Variants of a minibinder against an SCP domain-containing protein

The starting design is a 63-residue minibinder that sits with its three β-strands against an SCP domain-containing protein from flowering plants (Mesangiospermae). All structures and changes in binding described here are computed predictions, and none has been checked by measurement.

Target sequence: MPLHCILITLFISITTTTAHPPLSPLTPDNQTTYTVSKSLCWAWGCLSEPLEFLVDHNTVRASHWEPPLMWDSQLERYARWWAGQRKADCRLQHSFPEGGFQLGENVFWGGYGLDWTPTDAVRAWAGEGRYYTYATNACDEGRVCGHYTQIVWRNTRRIGCARVVCDGKRGVFITCNYYPPGNYIGQRPY

Starting design: METINVRSRYFNSIGDDGYAVYQVYLMKTDDGKPPISQLLMFRADPKDKAKIRRRVREAIDSI

Modelled complex:
């Protein structure tokens, strides 16, 4: 048995987070202006970051014959708030919404020096699908599949995402929120 | 050296069936590798501490 192999540090913490935007039952949003992502620019213009996130998710979901996700402005505002909270430290860290509202969440960090895009994040998350075995509802040893399973979670209907370039050359933080949440232990995504 | 940081939190919103939703945040770090995070969910009766502990252990073992 190797003497130096494993230090498992378990933290159980109750964290009081800063206030987040109110979350309420979803309503139609008439707001159409979004942050434009450089990664999808061509001669005619650029796709917005919301549209880039949405198209990338729904391409993956279509390959599984699943209903497309719909963009949700409340989830987008929440994701923007969380990304803003990470701007100074760029730590790969989940949010925990208050008030009993349950969200799914995928987070991504890309190191300084590359212009990490919504597509980069979705590719990394969805690429976990190569390690997922549906028959056993299991992920290959040494891998994680939870970002993939959330993307393809059949009962998830709404999505909102944000991307921030972090301070101090710390990279790019990207987060997406999902409603209803997926990744219930023991349940298959489809 | 491999370190697994675990946070678990329950919401103070109990459904009509008396069950709460629990969120298990996992972060795995290993020297020289990018950090990995995973968010898992489960529902449990808040009084059933044994089931809650079992679900959290299952989440830790999945990463």
């Amino acid at each position: 048995m190797p003497l130096h192999c494993i230090l498992i540090t378990l933290f159980i913490s109750i964290t009081t987070t800063t206030a987040h935007p109110p979350l309420s039952p979803l309503t139609p949003d008439n707001q159409t202006t979004y942050t434009v992502s450089k990664s999808l620019c061509w001669a005619w213009g650029c796709l917005s970051e919301p549209l880039e996130f949405l198209v990338d998710h729904n391409t993956v979901r279509a390959s599984h014959w699943e209903p497309p996700l719909m963009w949700d402005s409340q989830l987008e505002r929440y994701a923007r708030w969380w990304a803003g909270q990470r701007k100074a430290d760029c730590r790969l860290q989940h949010s925990f919404p208050e008030g009993g509202f349950q969200l799914g969440e995928n987070v991504f960090w890309g190191g300084y020096g590359l212009d990490w895009t919504p597509t980069d994040a979705v590719r990394a998350w969805a690429g976990e699908g190569r390690y997922y075995t549906y028959a056993t509802n299991a992920c290959d040893e040494g891998r994680v599949c939870g970002h993939y399973t959330q993307i393809v979670w059949r009962n998830t209907r709404r999505i909102g995402c944000a991307r921030v370039v972090c301070d101090g050359k710390r990279g790019v933080f990207i987060t997406c929120n999902y409603y209803p949440p997926g990744n219930y232990i023991g349940q298959r995504p489809y | 050296m491999e370190t697994i940081n675990v946070r678990s939190r329950y919401f103070n919103s109990i459904g009509d069936d008396g069950y709460a939703v629990y969120q298990v945040y996992l972060m795995k770090t290993d020297d020289g590798k990018p950090p990995i995070s995973q968010l898992l969910m489960f529902r449990a009766d808040p009084k059933d501490k044994a089931k809650i502990r079992r679900r959290v252990r299952e989440a830790i073992d999945s990463i």

The binder's third strand, I36 to R43, runs from target L92 and V144 to the target loop spanning P181 to I185, where the two backbones hydrogen-bond. On the first two strands, binder R7, R9 and Y25 gather around target F96, while binder V21 and the loop residue F11 rest against target Q102. Every edit is to the binder, and each design is made from, and compared with, the best design so far.

1. V6A shortens a first-strand valine that only grazes target T9, L10 and F11. Predicted affinity is essentially unchanged. The alanine still brushes target F11, and the binder's own F11 loses its packing on target G100. The valine seems to contribute little, and the starting design is retained.

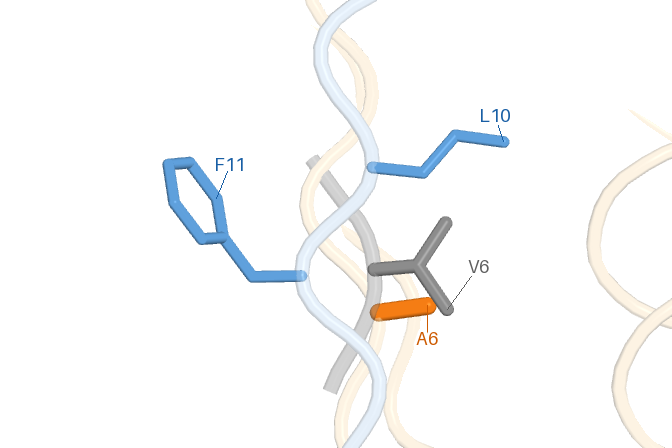
V6A near target L10 and F11, with the old side chain in gray, the new one in orange and target residues in blue. In every panel, a dashed line is a polar contact in that particular model; the text goes by what most predictions agree on, which may be fewer bonds.

2. P35L replaces the loop proline just before the third strand, which lies against target L92. The edit is expected to reduce affinity and is dropped. The variant cannot be placed reliably on the target, so its contacts are unknown. Proline restricts the backbone and may hold the entrance to the strand in a suitable shape.

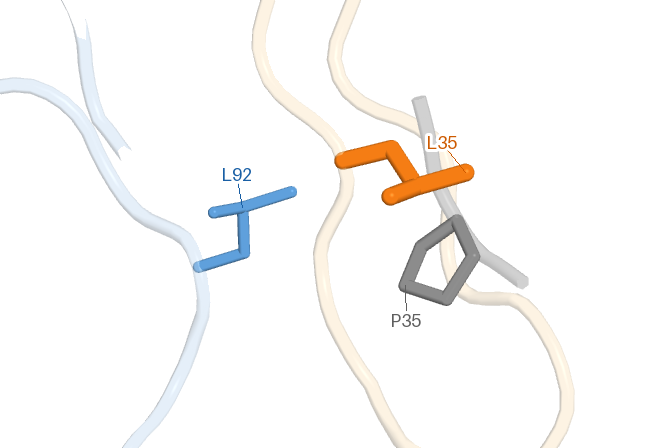
P35L overlaid on the earlier design's pose, beside target L92.

3. M41I alters a third-strand methionine that packs against target P181, N183 and Y184 and pairs its backbone with those of N183 and I185. Predicted affinity decreases, so methionine stays. No dependable binding pose emerges. Isoleucine generally suits strands, but its branch near the backbone may fit this site less well than a long, flexible chain.

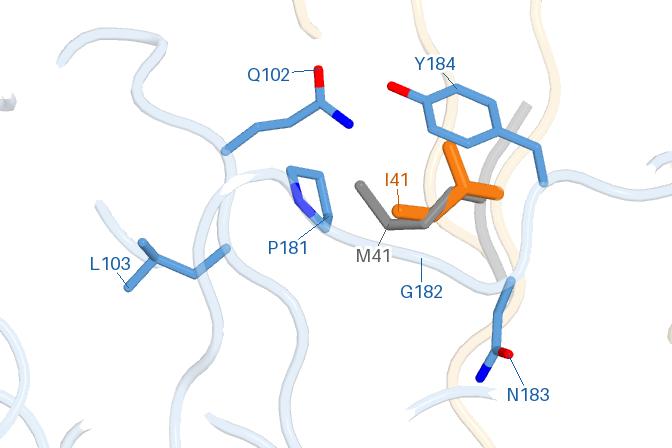
M41I among target Q102, L103 and P181 to Y184.

4. Q38R changes a third-strand glutamine that contacts target V144 and G146 and hydrogen-bonds to the G146 backbone. This design is expected to be a weaker binder and is set aside. Its placement is uncertain. Arginine can also donate hydrogen bonds, but may be too long to reach the same backbone group without crowding.

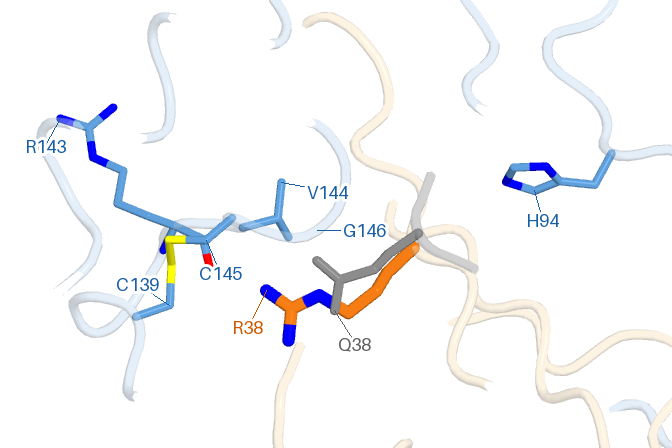
Q38R overlaid on the earlier design's pose, near target H94 and R143 to G146.

5. S8L replaces a first-strand serine in marginal contact with target I12 and S13. Predicted affinity increases greatly, making this the best design so far. The backbone of binder L8 now hydrogen-bonds to that of target S13. Since the side chain does not make this bond, its role is probably indirect: leucine may steady the strand or better suit the target's hydrophobic N-terminal segment.

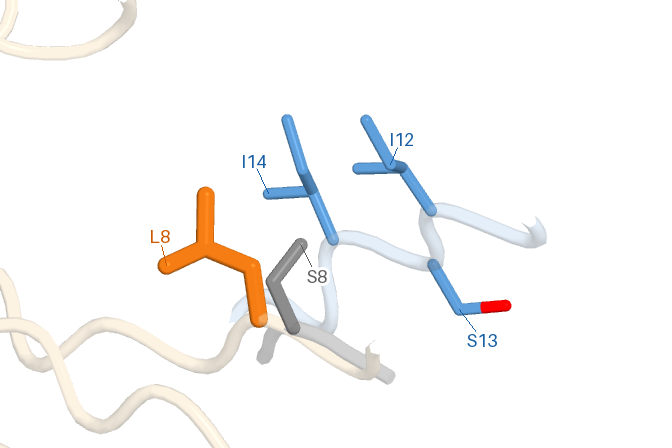
S8L alongside target I12, S13 and I14.

6. M27E puts glutamate in place of a second-strand methionine that lightly touches target L92. The edit is expected to enhance affinity and is carried forward with S8L. Binder E27 packs against target Q93 and hydrogen-bonds to the H94 backbone. Binder R7 and R9 also gain bonds to the backbones of target H94 and F101, respectively. A carboxylate is a good acceptor for a backbone NH, and anchoring this target loop may position it for the arginines.

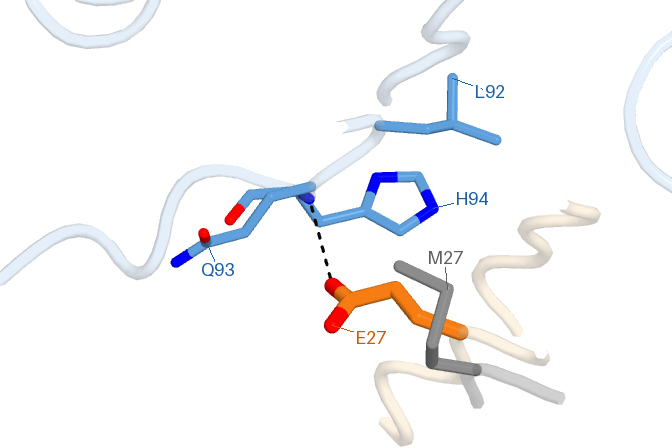
M27E beside target L92, Q93 and H94.

7. F11N + S37Y changes two separate sites. Binder F11 rests on target G100 and Q102, while S37, in the third strand, packs against target L92 and H94 and hydrogen-bonds to H147 through both backbone and side chain. Together the edits are expected to hurt severely, and the pair is not adopted. There is no reliable pose to inspect. Crowding by tyrosine at the closely surrounded serine site is plausible, although this design alone cannot separate the edits.

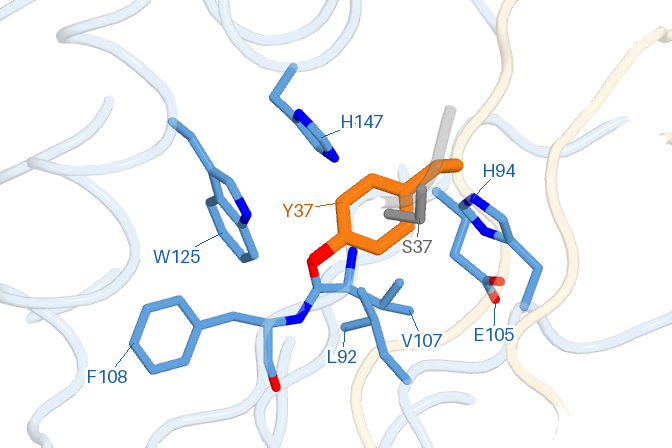
S37Y overlaid on the earlier design's pose, with target residues including L92, H94, V107 and H147.

8. Y10K + F11N replaces a first-strand tyrosine that has no persistent target contact, along with the loop phenylalanine lying on target G100 and Q102. Predicted affinity increases, and both edits join the best design so far. Binder K10 likewise finds no lasting partner, N11 keeps the packing on target G100 and Q102, and binder R9 loses a bond to the target G99 backbone. These contacts do not explain the gain, and neither edit can be credited alone. The result does point to S37Y as the likely liability in design 7.

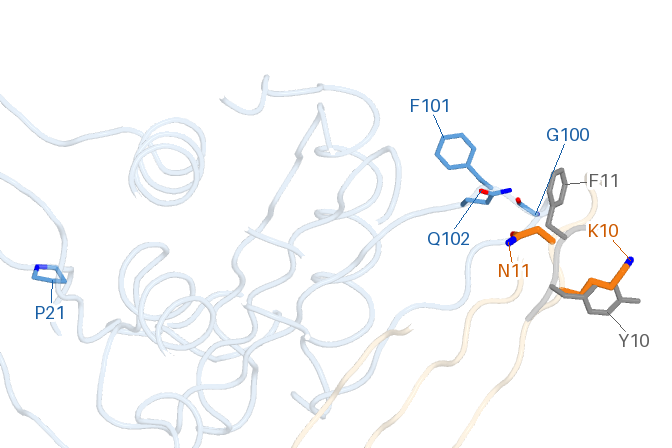
Y10K + F11N with target P21, G100, F101 and Q102.

9. S37A removes the hydroxyl from the serine that sits against target L92 and H94 and bonds to H147. Predicted affinity decreases sharply, and serine is kept. The variant has no well-defined pose. Alanine adds no bulk, so loss of the side-chain hydrogen bond to target H147 is the likely cause.

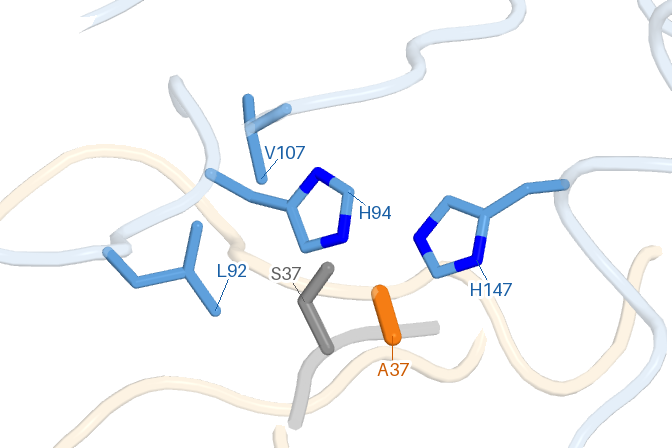
S37A overlaid on the earlier design's pose, among target L92, H94, V107 and H147.

10. R7K exchanges a first-strand arginine that packs against target F96 and hydrogen-bonds to the H94 backbone. The exchange is expected to hurt and is not kept. Lysine preserves the contact with target F96 but loses the bond. Both residues are positive, which suggests that the reach and geometry of arginine's guanidinium group matter here.

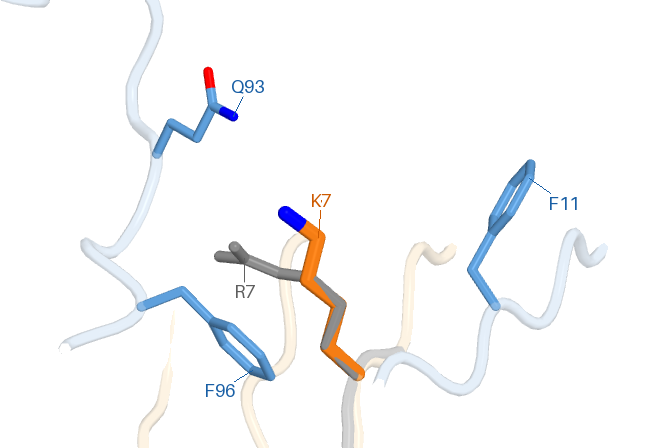
R7K near target F11, Q93 and F96, with the earlier binder overlaid on the new pose.

11. N11E + E27A alters the loop asparagine on target G100 and Q102, and the glutamate that contacts target Q93 and bonds to the H94 backbone. The design is expected to be a weaker binder, so neither edit is retained. Binder E11 packs against and hydrogen-bonds to target Q102, but A27 has no stable contact. Binder Q23 loses its bond to the target L103 backbone, and binder S37 loses its packing on target H94 and its side-chain bond to H147. Removal of E27 is a plausible cause given design 6, though N11E may share responsibility.

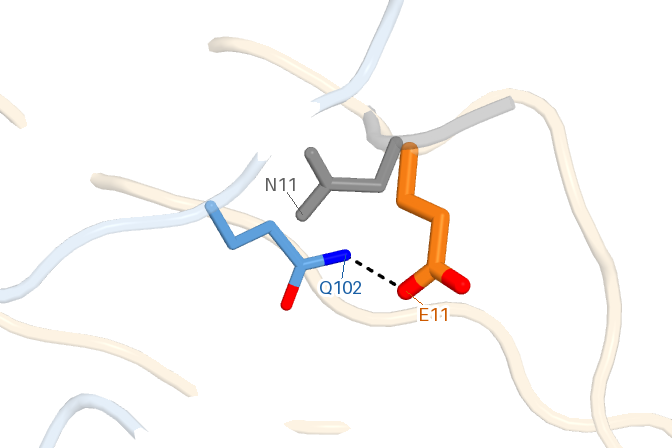
N11E beside target Q102, with the earlier binder overlaid on the new pose.

12. S37Y, this time alone, replaces the serine that contacts target L92, H94 and H147. It is expected to reduce affinity greatly and is discarded. No trustworthy pose is obtained. With both alanine and tyrosine disfavored, the site appears to need a side chain that is small and also able to hydrogen-bond.

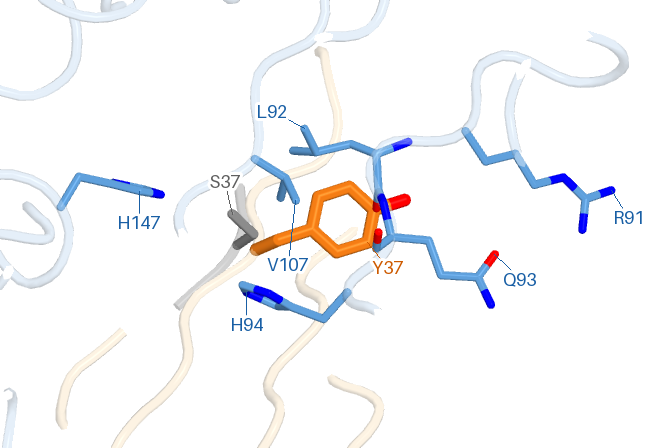
S37Y overlaid on the earlier design's pose, near target R91 to H94, V107 and H147.

13. F42A removes a third-strand aromatic ring that lies against target I185. Predicted affinity decreases steeply, so phenylalanine remains. The variant's position on the target is unresolved. The ring may provide hydrophobic cover for target I185, and could also support the binder's own fold.

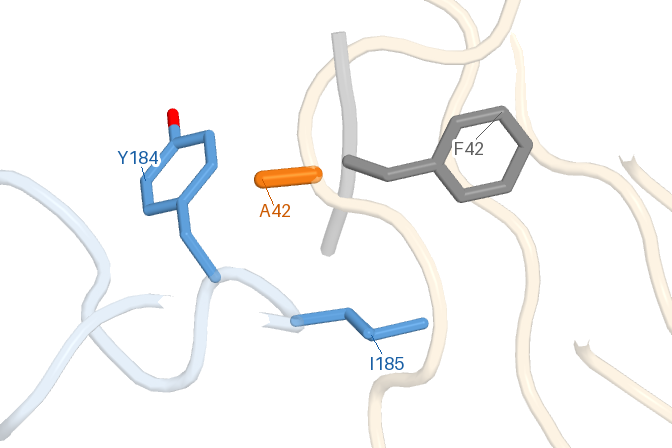
F42A overlaid on the earlier design's pose, beside target Y184 and I185.

14. R43M replaces the third-strand arginine resting on target Y184. Little change in affinity is expected, and the best design so far stands. Methionine packs against the same tyrosine, suggesting that this contact relies on a long side chain more than on charge.

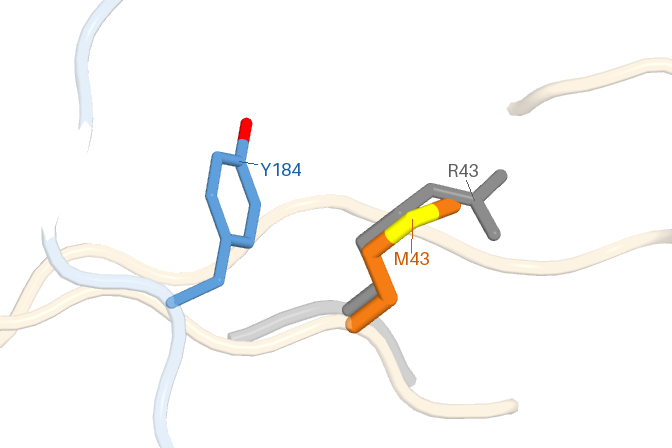
R43M next to target Y184.

15. Q23A trims a second-strand glutamine that hydrogen-bonds to the backbone of target L103. The edit is expected to help and is carried forward. Alanine cannot make that bond and only skims target Q102, so the contacts do not account for the gain. One possibility is that burying and ordering the glutamine costs more than its bond returns.

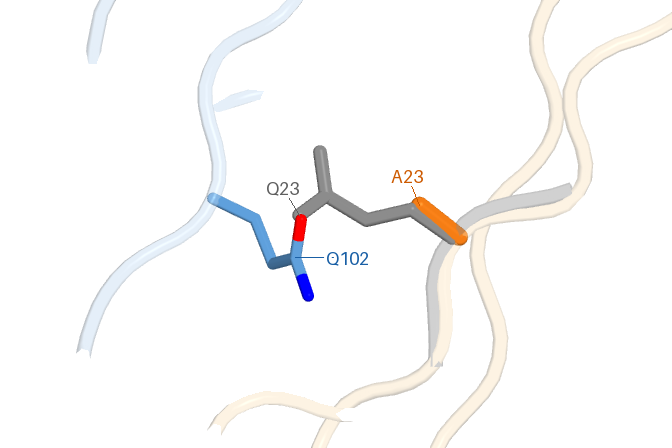
Q23A near target Q102, with the earlier binder overlaid on the new pose.

16. V21S places serine at a second-strand site where valine contacts target Q102 and Y184. Predicted affinity stays about level, and valine is retained. The packing gives way to a hydrogen bond between the binder S21 backbone and target Q102, while binder I63 loses contact with target V144. The gain and losses may roughly cancel.

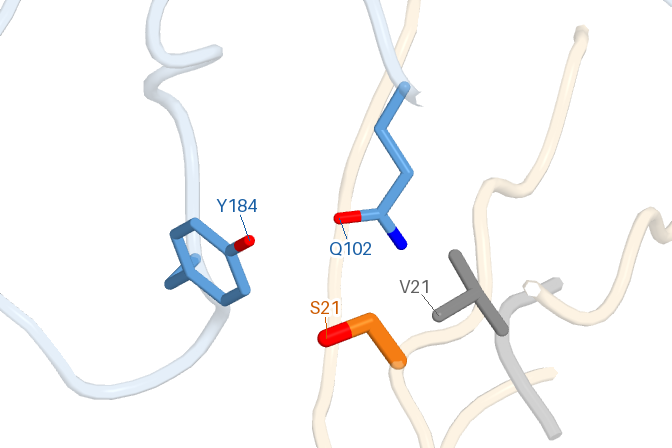
V21S with target Q102 and Y184.

17. R55M changes an arginine in the binder's helix that leans on target I185. The design is expected to bind about as well as before and is not taken forward. Methionine maintains the contact, probably standing in for the aliphatic part of arginine. Binder N12 gains a bond to the target G99 backbone without evident benefit.

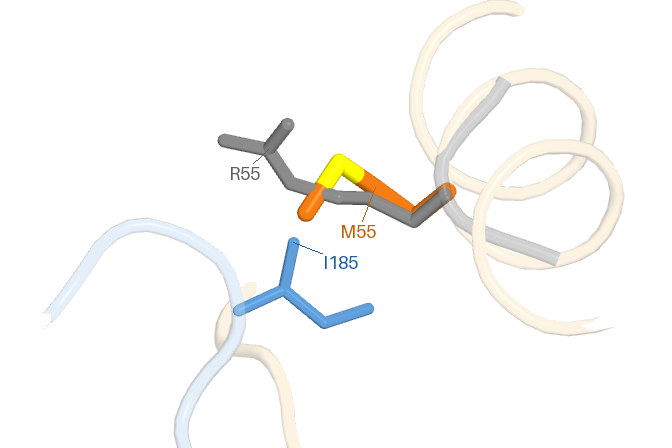
R55M next to target I185.

18. V6Y + R55Y introduces tyrosines at the first-strand valine that grazes target T9 and the helix arginine on target I185. Predicted affinity hardly moves, and neither edit is adopted. Binder Y6 only brushes target L10, and binder Y55 stays against target I185. Elsewhere, binder R9 and N12 gain contacts with target G99, and the binder Q38 backbone bonds to target H94, while binder E27 loses its packing on that histidine. Both edited sites seem tolerant, in keeping with designs 1 and 17.

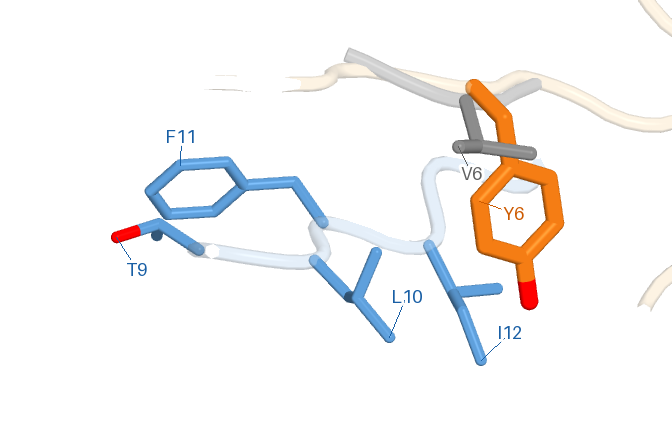
V6Y alongside target T9, L10, F11 and I12.

The best design overall is design 15, which carries S8L + Y10K + F11N + Q23A + M27E. It is expected to be a much stronger binder than the starting design, and its interface is predicted with confidence.

Final design: METINVRLRKNNSIGDDGYAVYAVYLEKTDDGKPPISQLLMFRADPKDKAKIRRRVREAIDSI

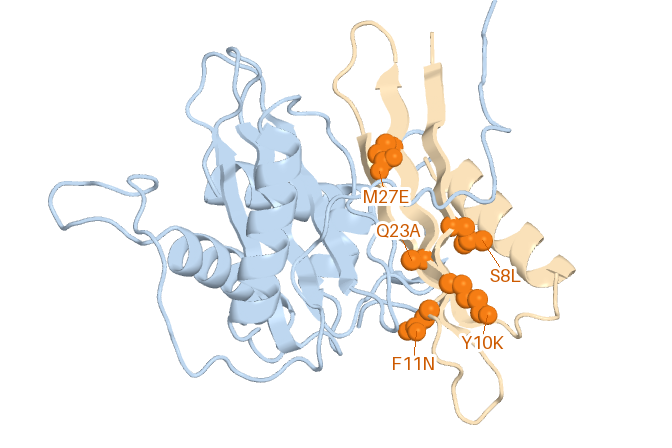
The whole final complex, with the target in pale blue, the binder in pale orange and side chains that differ from the start as orange spheres.

Against this target, the predictions favor preserving the core of the binder's third strand and the proline leading into it. Binder P35 sits on target L92 and W109, binder S37 offers a small hydroxyl to target H147, and binder Q38 reaches the backbone of target C145 and G146 with a neutral amide. Binder M41 and F42 supply a flexible hydrophobic chain and an aromatic ring to the target loop from P181 to I185. The edits most worth avoiding are S37A, S37Y and F42A, followed by P35L, Q38R and M41I.

Along the target loop from Q93 to F96, the predictions favor side chains that hydrogen-bond to the backbone: glutamate at binder position 27, and arginine over lysine at 7. Leucine at binder position 8, beside the target's N-terminal segment, gives the largest predicted gain. Alanine is preferred to glutamine at binder position 23, and K10 and N11 are supported as a pair. Binder positions 6, 21, 43 and 55 accept the substitutions tried with little change in predicted affinity.